A histidine, followed along its loop by a proline and a leucine, marks this site on a peptidyl-prolyl cis-trans isomerase from Gammaproteobacteria. A 72-residue minibinder lies across the site, touching it mainly with two helices. Nothing here was measured at the bench: structures and binding effects alike are computed predictions.

Target: MKQRYSSMPMYYKFDYAIRNESDEIVDSSAGGEVLSFVEGDGSMIAGLEKAFVGREVGDEFSVTVGPEEAYGWPQRQLIKTISRDMIQTDAEEIKVNMIFQIGSGTDSQVVKVVSVEKDGITVDGNHPLAGIALNFDIQVLEVRQVESDLI

Starting binder: MIGFVIYEIREQPRLRKKYRVKIEVFDDGSIEATFREKKTGREYRLYLPPGRSMLALQQAIIKFFNKIEREQ

Here is the predicted structure of the unmutated complex.
């Protein structure tokens, strides 16, 4: 392997705010607990994780994470029209924005109703944040190397 | 926020094969998810307190699954 860093991952602790393209805060650590992660632990969006490479305590930075490195782009094949028989519900009427699980076994998925027509129901199986660019403001609070548990 | 959490819990790829999931949402906004392993009936519980940010909730869900998968 031609990687120049060792196999020892970095640990980061940080405060953050996320804004949409209208500059509105949609998520933040304010008033709650700050976040932390270890490089490679899979708990952070890839586009955010890589923005921490080389950062030091006290750094303040902004990064825009596009959908490709956040929750992905919407996929048209996850928007489809299905028959009412595929939806199991006690509700008398299926309405836009209702959430259902359709299918069975390993092929089941969670979908949101987009429209209701005479001959079927159009549903969307995409992640709720698919297609959204996330504008992060970050304050780095702690950085340290950690040893892997691999032995 | 609750829709986001339900989506994140139910769409974990590793879950669909191995676990049945029950999700309870309480009046204070806390969430408890119970994961019952189909093969053994063994249960694992994830509690998400109210007032947490979206990224904190997402992280808690992911770390929980990593933990229970390591224990098998």
């Amino acid at each position: 392997m031609k990687q120049r860093y060792s196999s020892m991952p970095m640990y980061y602790k940080f405060d953050y705010a996320i804004r949409n393209e209208s500059d509105e805060i949609v998520d933040s650590s304010a008033g709650g607990e700050v976040l932390s992660f270890v490089e490679g632990d899979g708990s952070m969006i890839a586009g955010l994780e890589k923005a921490f490479v080389g950062r030091e305590v006290g750094d303040e930075f902004s990064v825009t994470v596009g959908p490709e490195e956040a929750y992905g782009w919407p996929q048209r094949q996850l928007i489809k029209t299905i028959s009412r028989d595929m939806i199991q519900t006690d509700a008398e009427e299926i309405k836009v924005n209702m959430i259902f699980q359709i299918g069975s076994g390993t092929d089941s998925q969670v979908v949101k109703v987009v429209s209701v027509e005479k001959d079927g129901i159009t549903v969307d199986g995409n992640h709720p944040l698919a297609g959204i660019a996330l504008n992060f403001d970050i304050q780095v609070l702690e950085v340290r190397q950690v040893e892997s548990d691999l032995i | 926020m609750i829709g986001f959490v339900i989506y994140e819990i139910r769409e974990q790829p590793r879950l669909r094969k191995k676990y049945r999931v029950k999700i309870e949402v309480f009046d204070d906004g806390s969430i408890e998810a119970t994961f019952r392993e189909k093969k053994t009936g063994r249960e694992y519980r994830l509690y998400l307190p109210p007032g947490r940010s979206m990224l904190a909730l997402q992280q808690a869900i992911i770390k929980f699954f990593n933990k229970i998968e390591r224990e098998q």

Every swap is in the binder, and each mutant is compared with the parent, the best design so far.

The predicted grip of the E8V+R52N mutant on the target loosens. In the first helix, valine cannot keep E8's hydrogen bond to target H127, and in the loop before the second helix, asparagine drops R52's salt bridge to target E33. The binder also shifts, and either loss could be responsible.

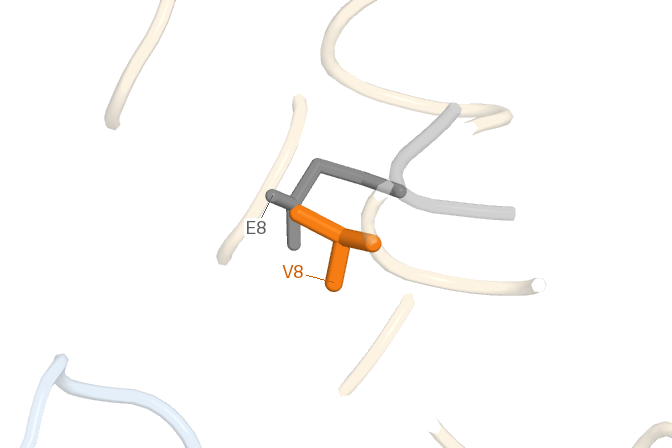
E8V, with the old binder laid onto the new pose and no target residue near enough to draw; close-ups show old side chains gray, new ones orange and target residues blue. Here and below, any dashes link polar atoms that lie close in one sampled model; the text counts only contacts that most of the models share.

When G3D+Y7F is introduced into the parent, predicted binding improves. Where glycine made no lasting contact, D3 rests against target I99 and forms a salt bridge with K112. Without its hydroxyl, residue 7 gives up hydrogen bonds to the target backbone but adds packing against V110 and G125. Either swap could explain the gain, and this becomes the parent.

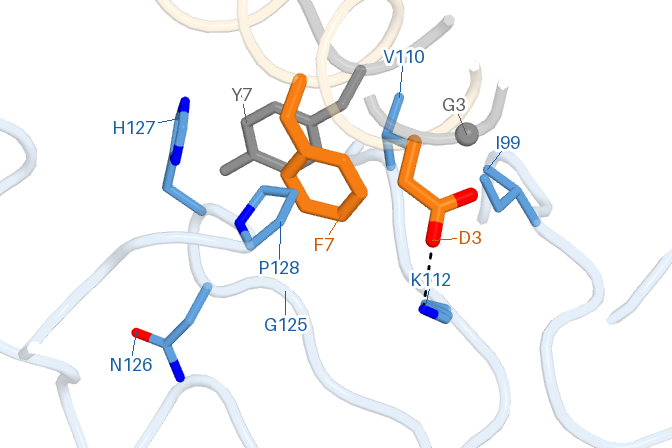
Y7F and G3D with target I99, V110, K112 and G125 through P128.

The modeled complex suggests that E8Q+N66D leaves binding about the same. Glutamine keeps the hydrogen bond to target H127, so that contact apparently needs no charge. Residue 66, in the second helix, only grazes target D41 in either form. The parent stays.

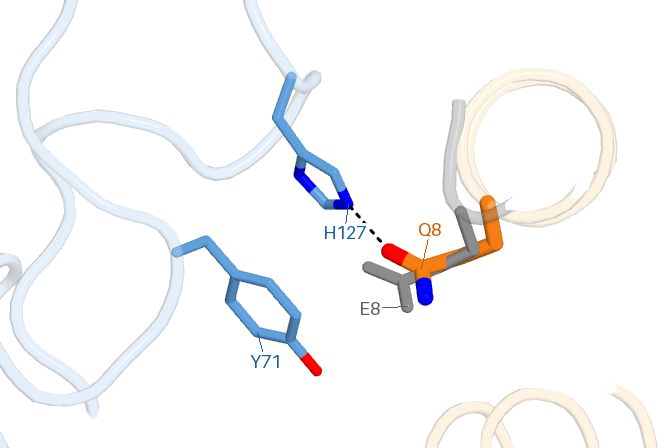
E8Q with target Y71 and H127.

Introducing R52Q+M54L+Q59N is expected to lower binding. The salt bridge to target E33 goes, and in the second helix L54 loses methionine's contact with target L129. N59, one carbon shorter than glutamine, still bonds to target S43 but no longer to the S36 backbone. These losses cannot be weighed separately.

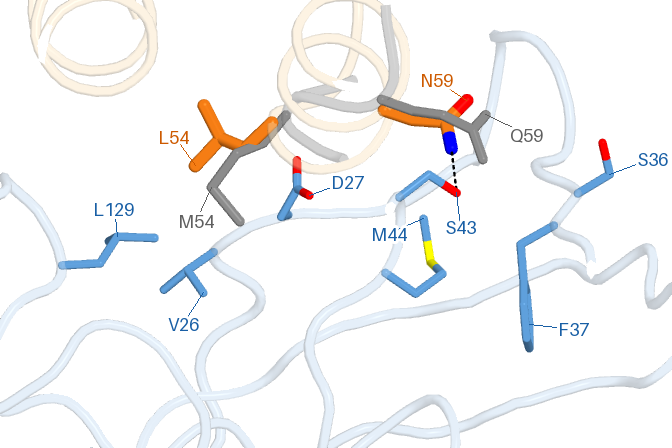
Q59N and M54L with target D27, S36, S43, M44 and L129.

With R10Q+E11H+P13A in its first helix, the binder is predicted to engage the target more readily. Q10 keeps arginine's packing against target V110 and adds a hydrogen bond to its backbone. H11 leans on target H127, where the parent's glutamate had no stable partner, while residue 13 stays clear. Nearby, binder R14 gains a bond to the backbone of target G125. All three swaps carry forward.

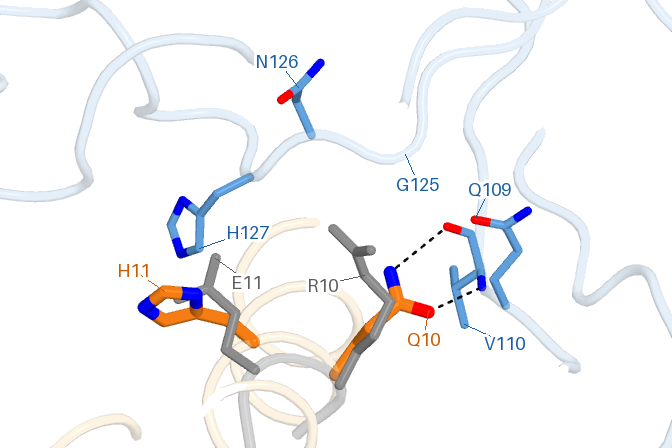
R10Q and E11H with target V110, G125 and H127.

Bearing D3Q+F4Y, the binder holds on with about unchanged predicted strength. Q3 loses the salt bridge to target K112, and Y4 trades target Y71 and H127 for P128 while keeping L129. New contacts elsewhere, including binder Q58 against target I45, may compensate. Neither swap is kept.

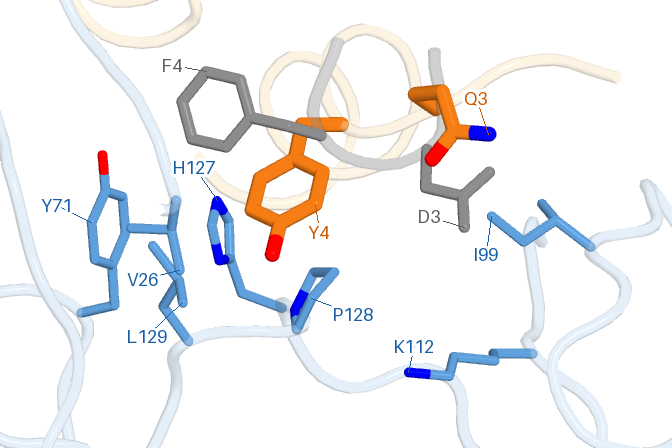
F4Y and D3Q with target Y71, I99, K112 and H127 through L129.

The computed grip of R20D+I23V neither tightens nor loosens. Both sit in the binder's first strand: residue 20 moves from target T106 to G105, and residue 23 only brushes the target before and after. These side chains seem peripheral, and the parent stands.

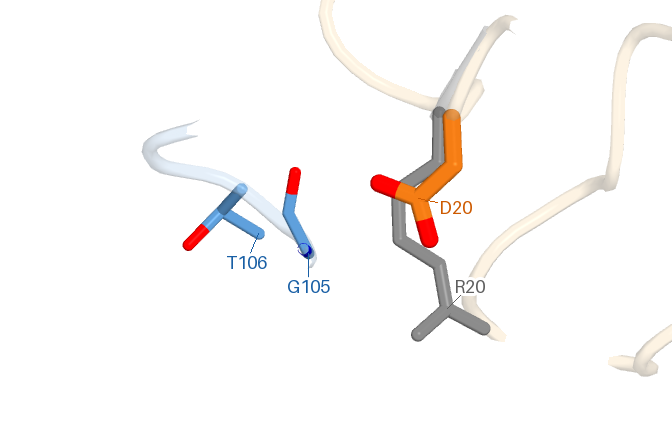
R20D with target G105 and T106.

When F4Q+R52T+Q59M goes into the parent, predicted binding declines. The F4 ring lay against target Y71, H127 and L129, whereas glutamine meets only P128. T52 loses the bridge to target E33. M59 adds greasy contacts with target L35 and F37 but forfeits the hydrogen bonds to S36 and S43. The extra packing apparently cannot repay the combined losses.

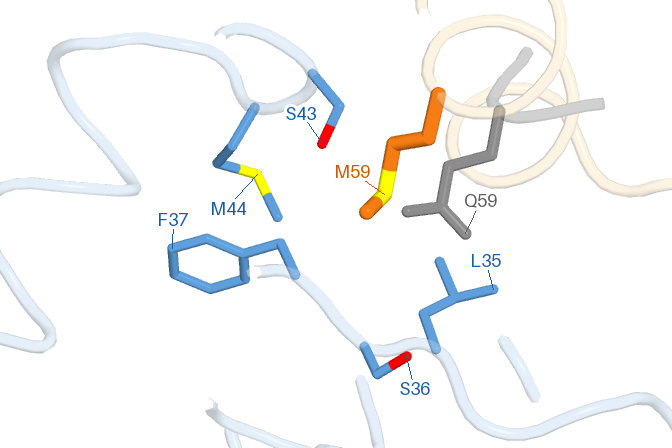
Q59M with target L35, S36, F37, S43 and M44.

Modeling suggests that M1I+S53R+Q59Y loosens binding. Residue 1 stays off the target. R53 exchanges serine's hydrogen bond to target Y16 for contact with G32, and its neighbor R52 loses its salt bridge. The bulkier Y59 still bonds to the backbone of target S36, but not to S43.

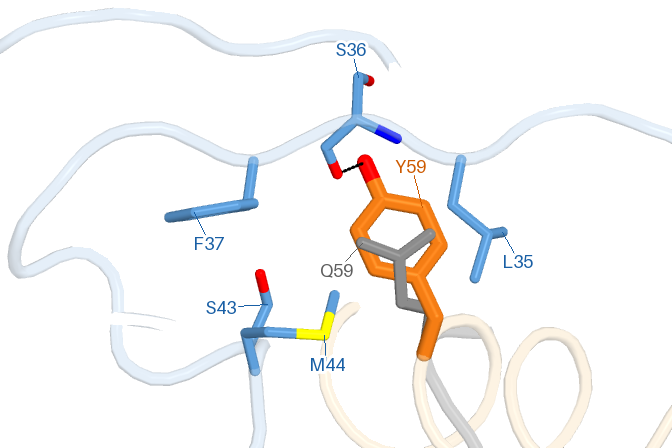
Q59Y with target S36, F37, S43 and M44.

Introducing M1L+I23V+R70M is predicted to leave binding intact. Residues 1 and 70 have no steady partner either way, and residue 23 loses only glancing contacts. Binder Q10, H11 and R14 each shed an interaction, so the contacts do not fully explain the tie. The parent is retained.

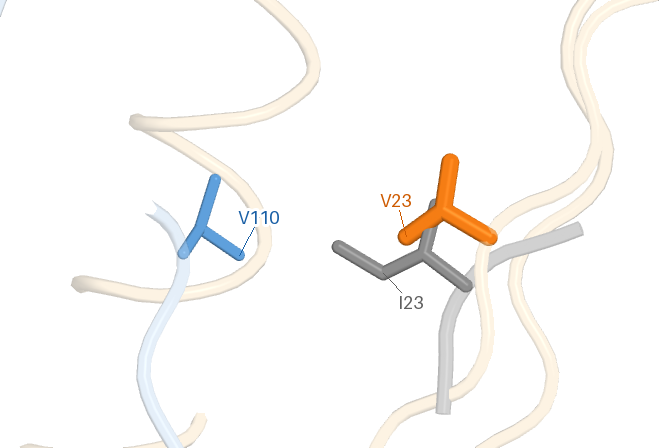
I23V with target V110.

With R14I+L55Q, the binder is predicted to bind far less readily. It cannot be placed reliably, so only the old contacts can guide us. R14 touched target L78 and bonded to the G125 backbone, while L55, in the second helix, nestled against target Y16 and L35. A polar amide probably suits that hydrophobic patch poorly, though R14I may share the blame.

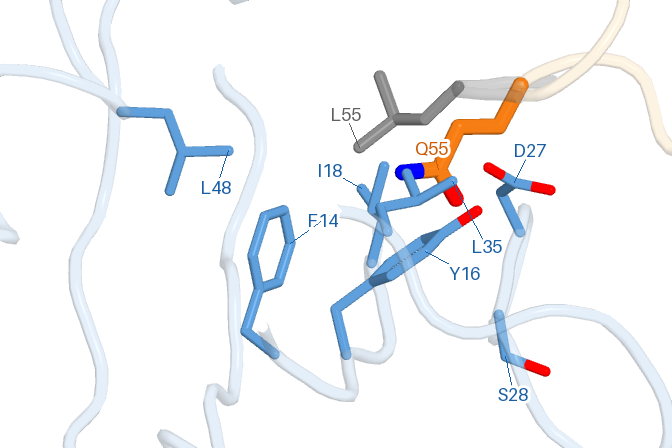
L55Q laid onto the parent's pose, with target F14, Y16, I18, D27 and L35.

Bearing M54E+Q59R, the binder is expected to bind less strongly. E54 keeps its backbone hydrogen bond to target D27 but puts a negative charge beside that aspartate, a plausible source of repulsion. R59 preserves the bonds to target S36 and S43, yet loses contact with M44, which may also cost something.

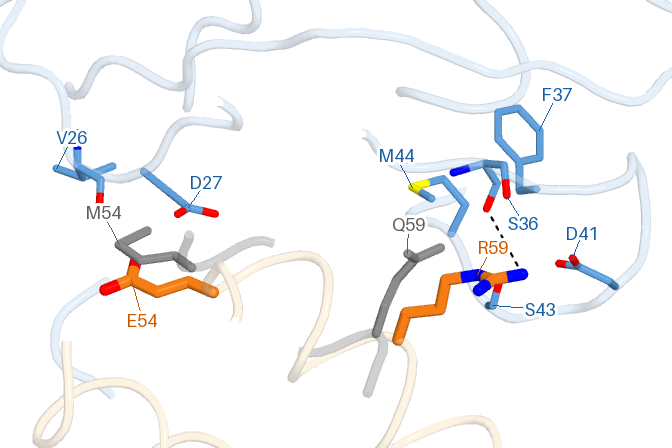
Q59R and M54E with target D27, S36, S43 and M44.

The modeled grip of the I6R+L57N mutant tightens. Arginine lies against target V110 as isoleucine did, and residue 57 makes no lasting contact in either form, so the swapped residues offer no direct explanation. The effect may be indirect: binder F4 leaves target Y71 for V26 and P128, while binder E8 gains a hydrogen bond to that tyrosine. This is the new parent.

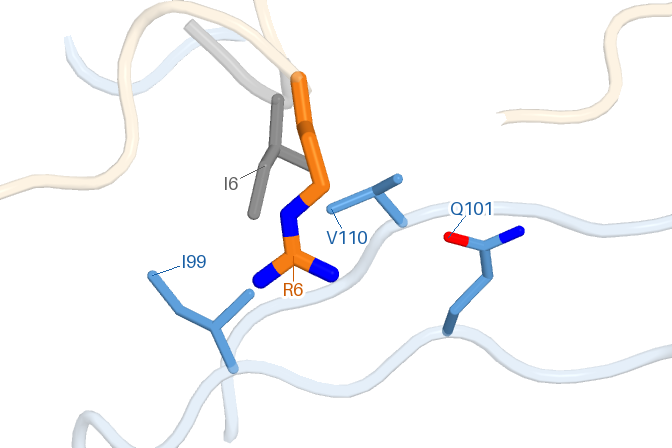
I6R with target I99, Q101 and V110.

When I2F+F7Y+E43L is introduced, computed binding declines. F2 loses isoleucine's contact with target P128, and residue 43, in the third strand, gives up a faint touch on target T106. The restored hydroxyl of Y7 bonds to the target backbone at K112 and D124, but the contacts just gained by binder F4 and E8 disappear.

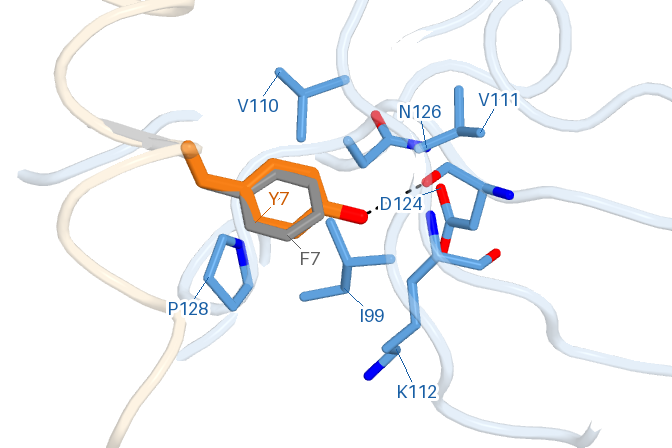
F7Y with target I99, V110, K112, D124 and P128.

The modeled complex suggests that R14M+S53K does not appreciably change binding. M14 still touches target L78, without arginine's bond to G125. K53 leaves target Y16 to bond with the A30 backbone and rest against G32. Both original hydrogen bonds therefore look replaceable, but the parent stays.

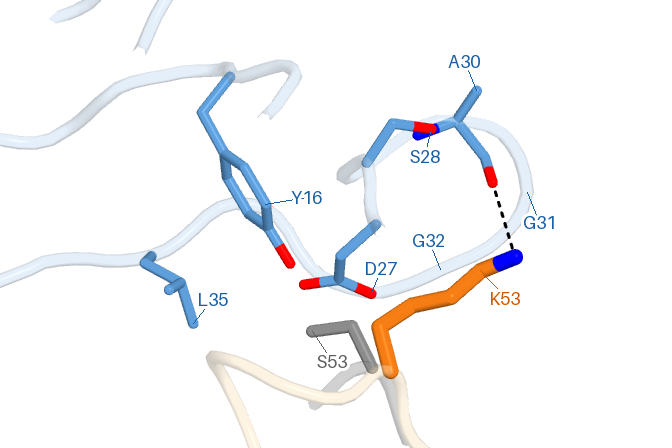
S53K with target Y16, A30 and G32.

Introducing F7Y+S53G is predicted to lower binding. Y7 bonds to the backbone of target K112 but loses packing against V111 and G125, and glycine has no hydroxyl to offer target Y16. Tyrosine at 7 again trails phenylalanine, perhaps because taking its hydroxyl out of water costs more than the bond returns, although other swaps accompany each comparison.

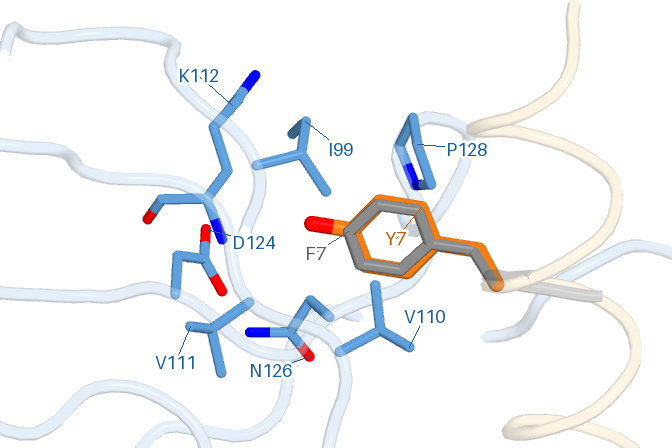
F7Y with target I99, V110, V111, K112 and N126.

Carrying R6L+R14K+M54R, the binder is expected to bind far less readily. L6 still meets target V110, but K14 loses the bond to target G125 and scarcely reaches L78. R54 trades packing against target L129 for a bond to the V26 backbone. Binder F4 and E8 lose contacts too, so the damage seems spread over both helices.

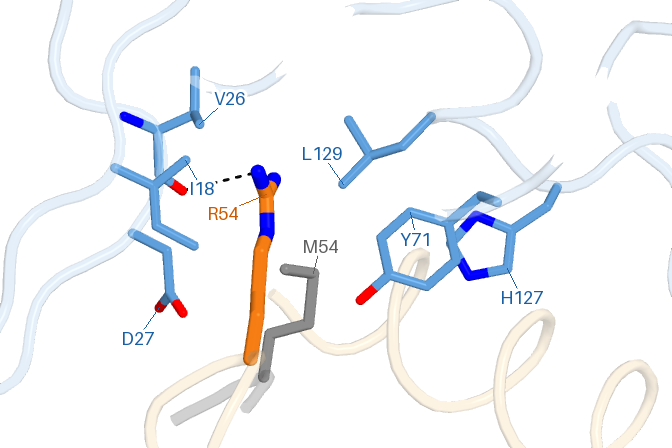
M54R with target V26, D27 and L129.

Bearing E8R+R20N+S53M, the binder is predicted to bind much less strongly, and no trustworthy arrangement of the complex emerges. In the parent, E8 bonds to target Y71 and H127, R20 pairs with target D107, and S53 bonds to target Y16. Since positions 20 and 53 have tolerated other swaps, I suspect the long, positive arginine at 8, but cannot isolate it.

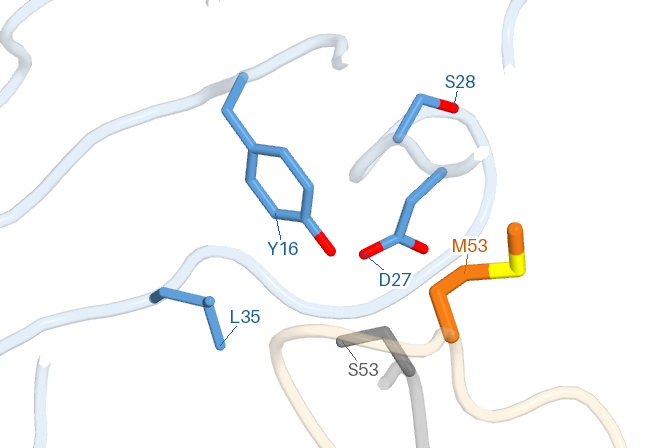
S53M with target Y16, D27, S28 and L35.

The best design overall is the parent established by I6R+L57N, which differs from the start by G3D+I6R+Y7F+R10Q+E11H+P13A+L57N. Its predicted binding is far better than the starting binder's, and its interface is modeled with confidence.

Final binder: MIDFVRFEIQHQARLRKKYRVKIEVFDDGSIEATFREKKTGREYRLYLPPGRSMLANQQAIIKFFNKIEREQ

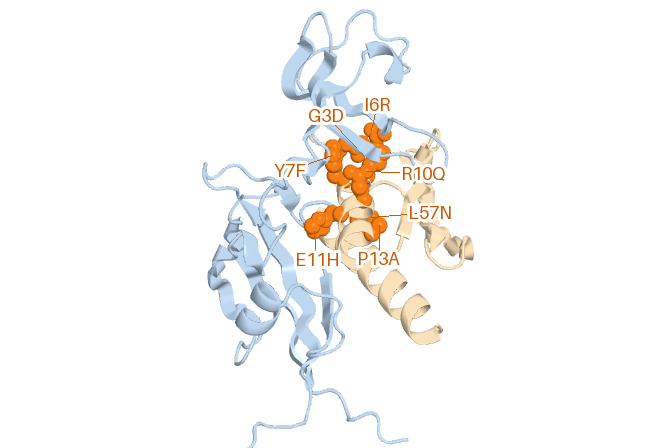
The whole final complex, with the target pale blue, the binder pale orange and side chains that differ from the start as orange spheres.

The predictions favor a first helix that covers target V110 and the loop around H127. On the binder, that means phenylalanine at 7, an aromatic ring at 4, and glutamate or glutamine at 8 to bond with the histidine, supported by Q10 and H11. Around the second helix, they favor R52 opposite target E33, methionine at 54 against target L129, leucine at 55 on target Y16 and L35, and glutamine at 59 bridging target S36 and S43. The backbone of binder residues 54 and 55 holds target D27.

Because the swaps came in groups, each preference is an inference. With that caution, the predictions argue against tyrosine at 7, valine or arginine at 8, losing the positive charge at 52, adding either charge at 54, a polar side chain at 55, and replacing the glutamine at 59.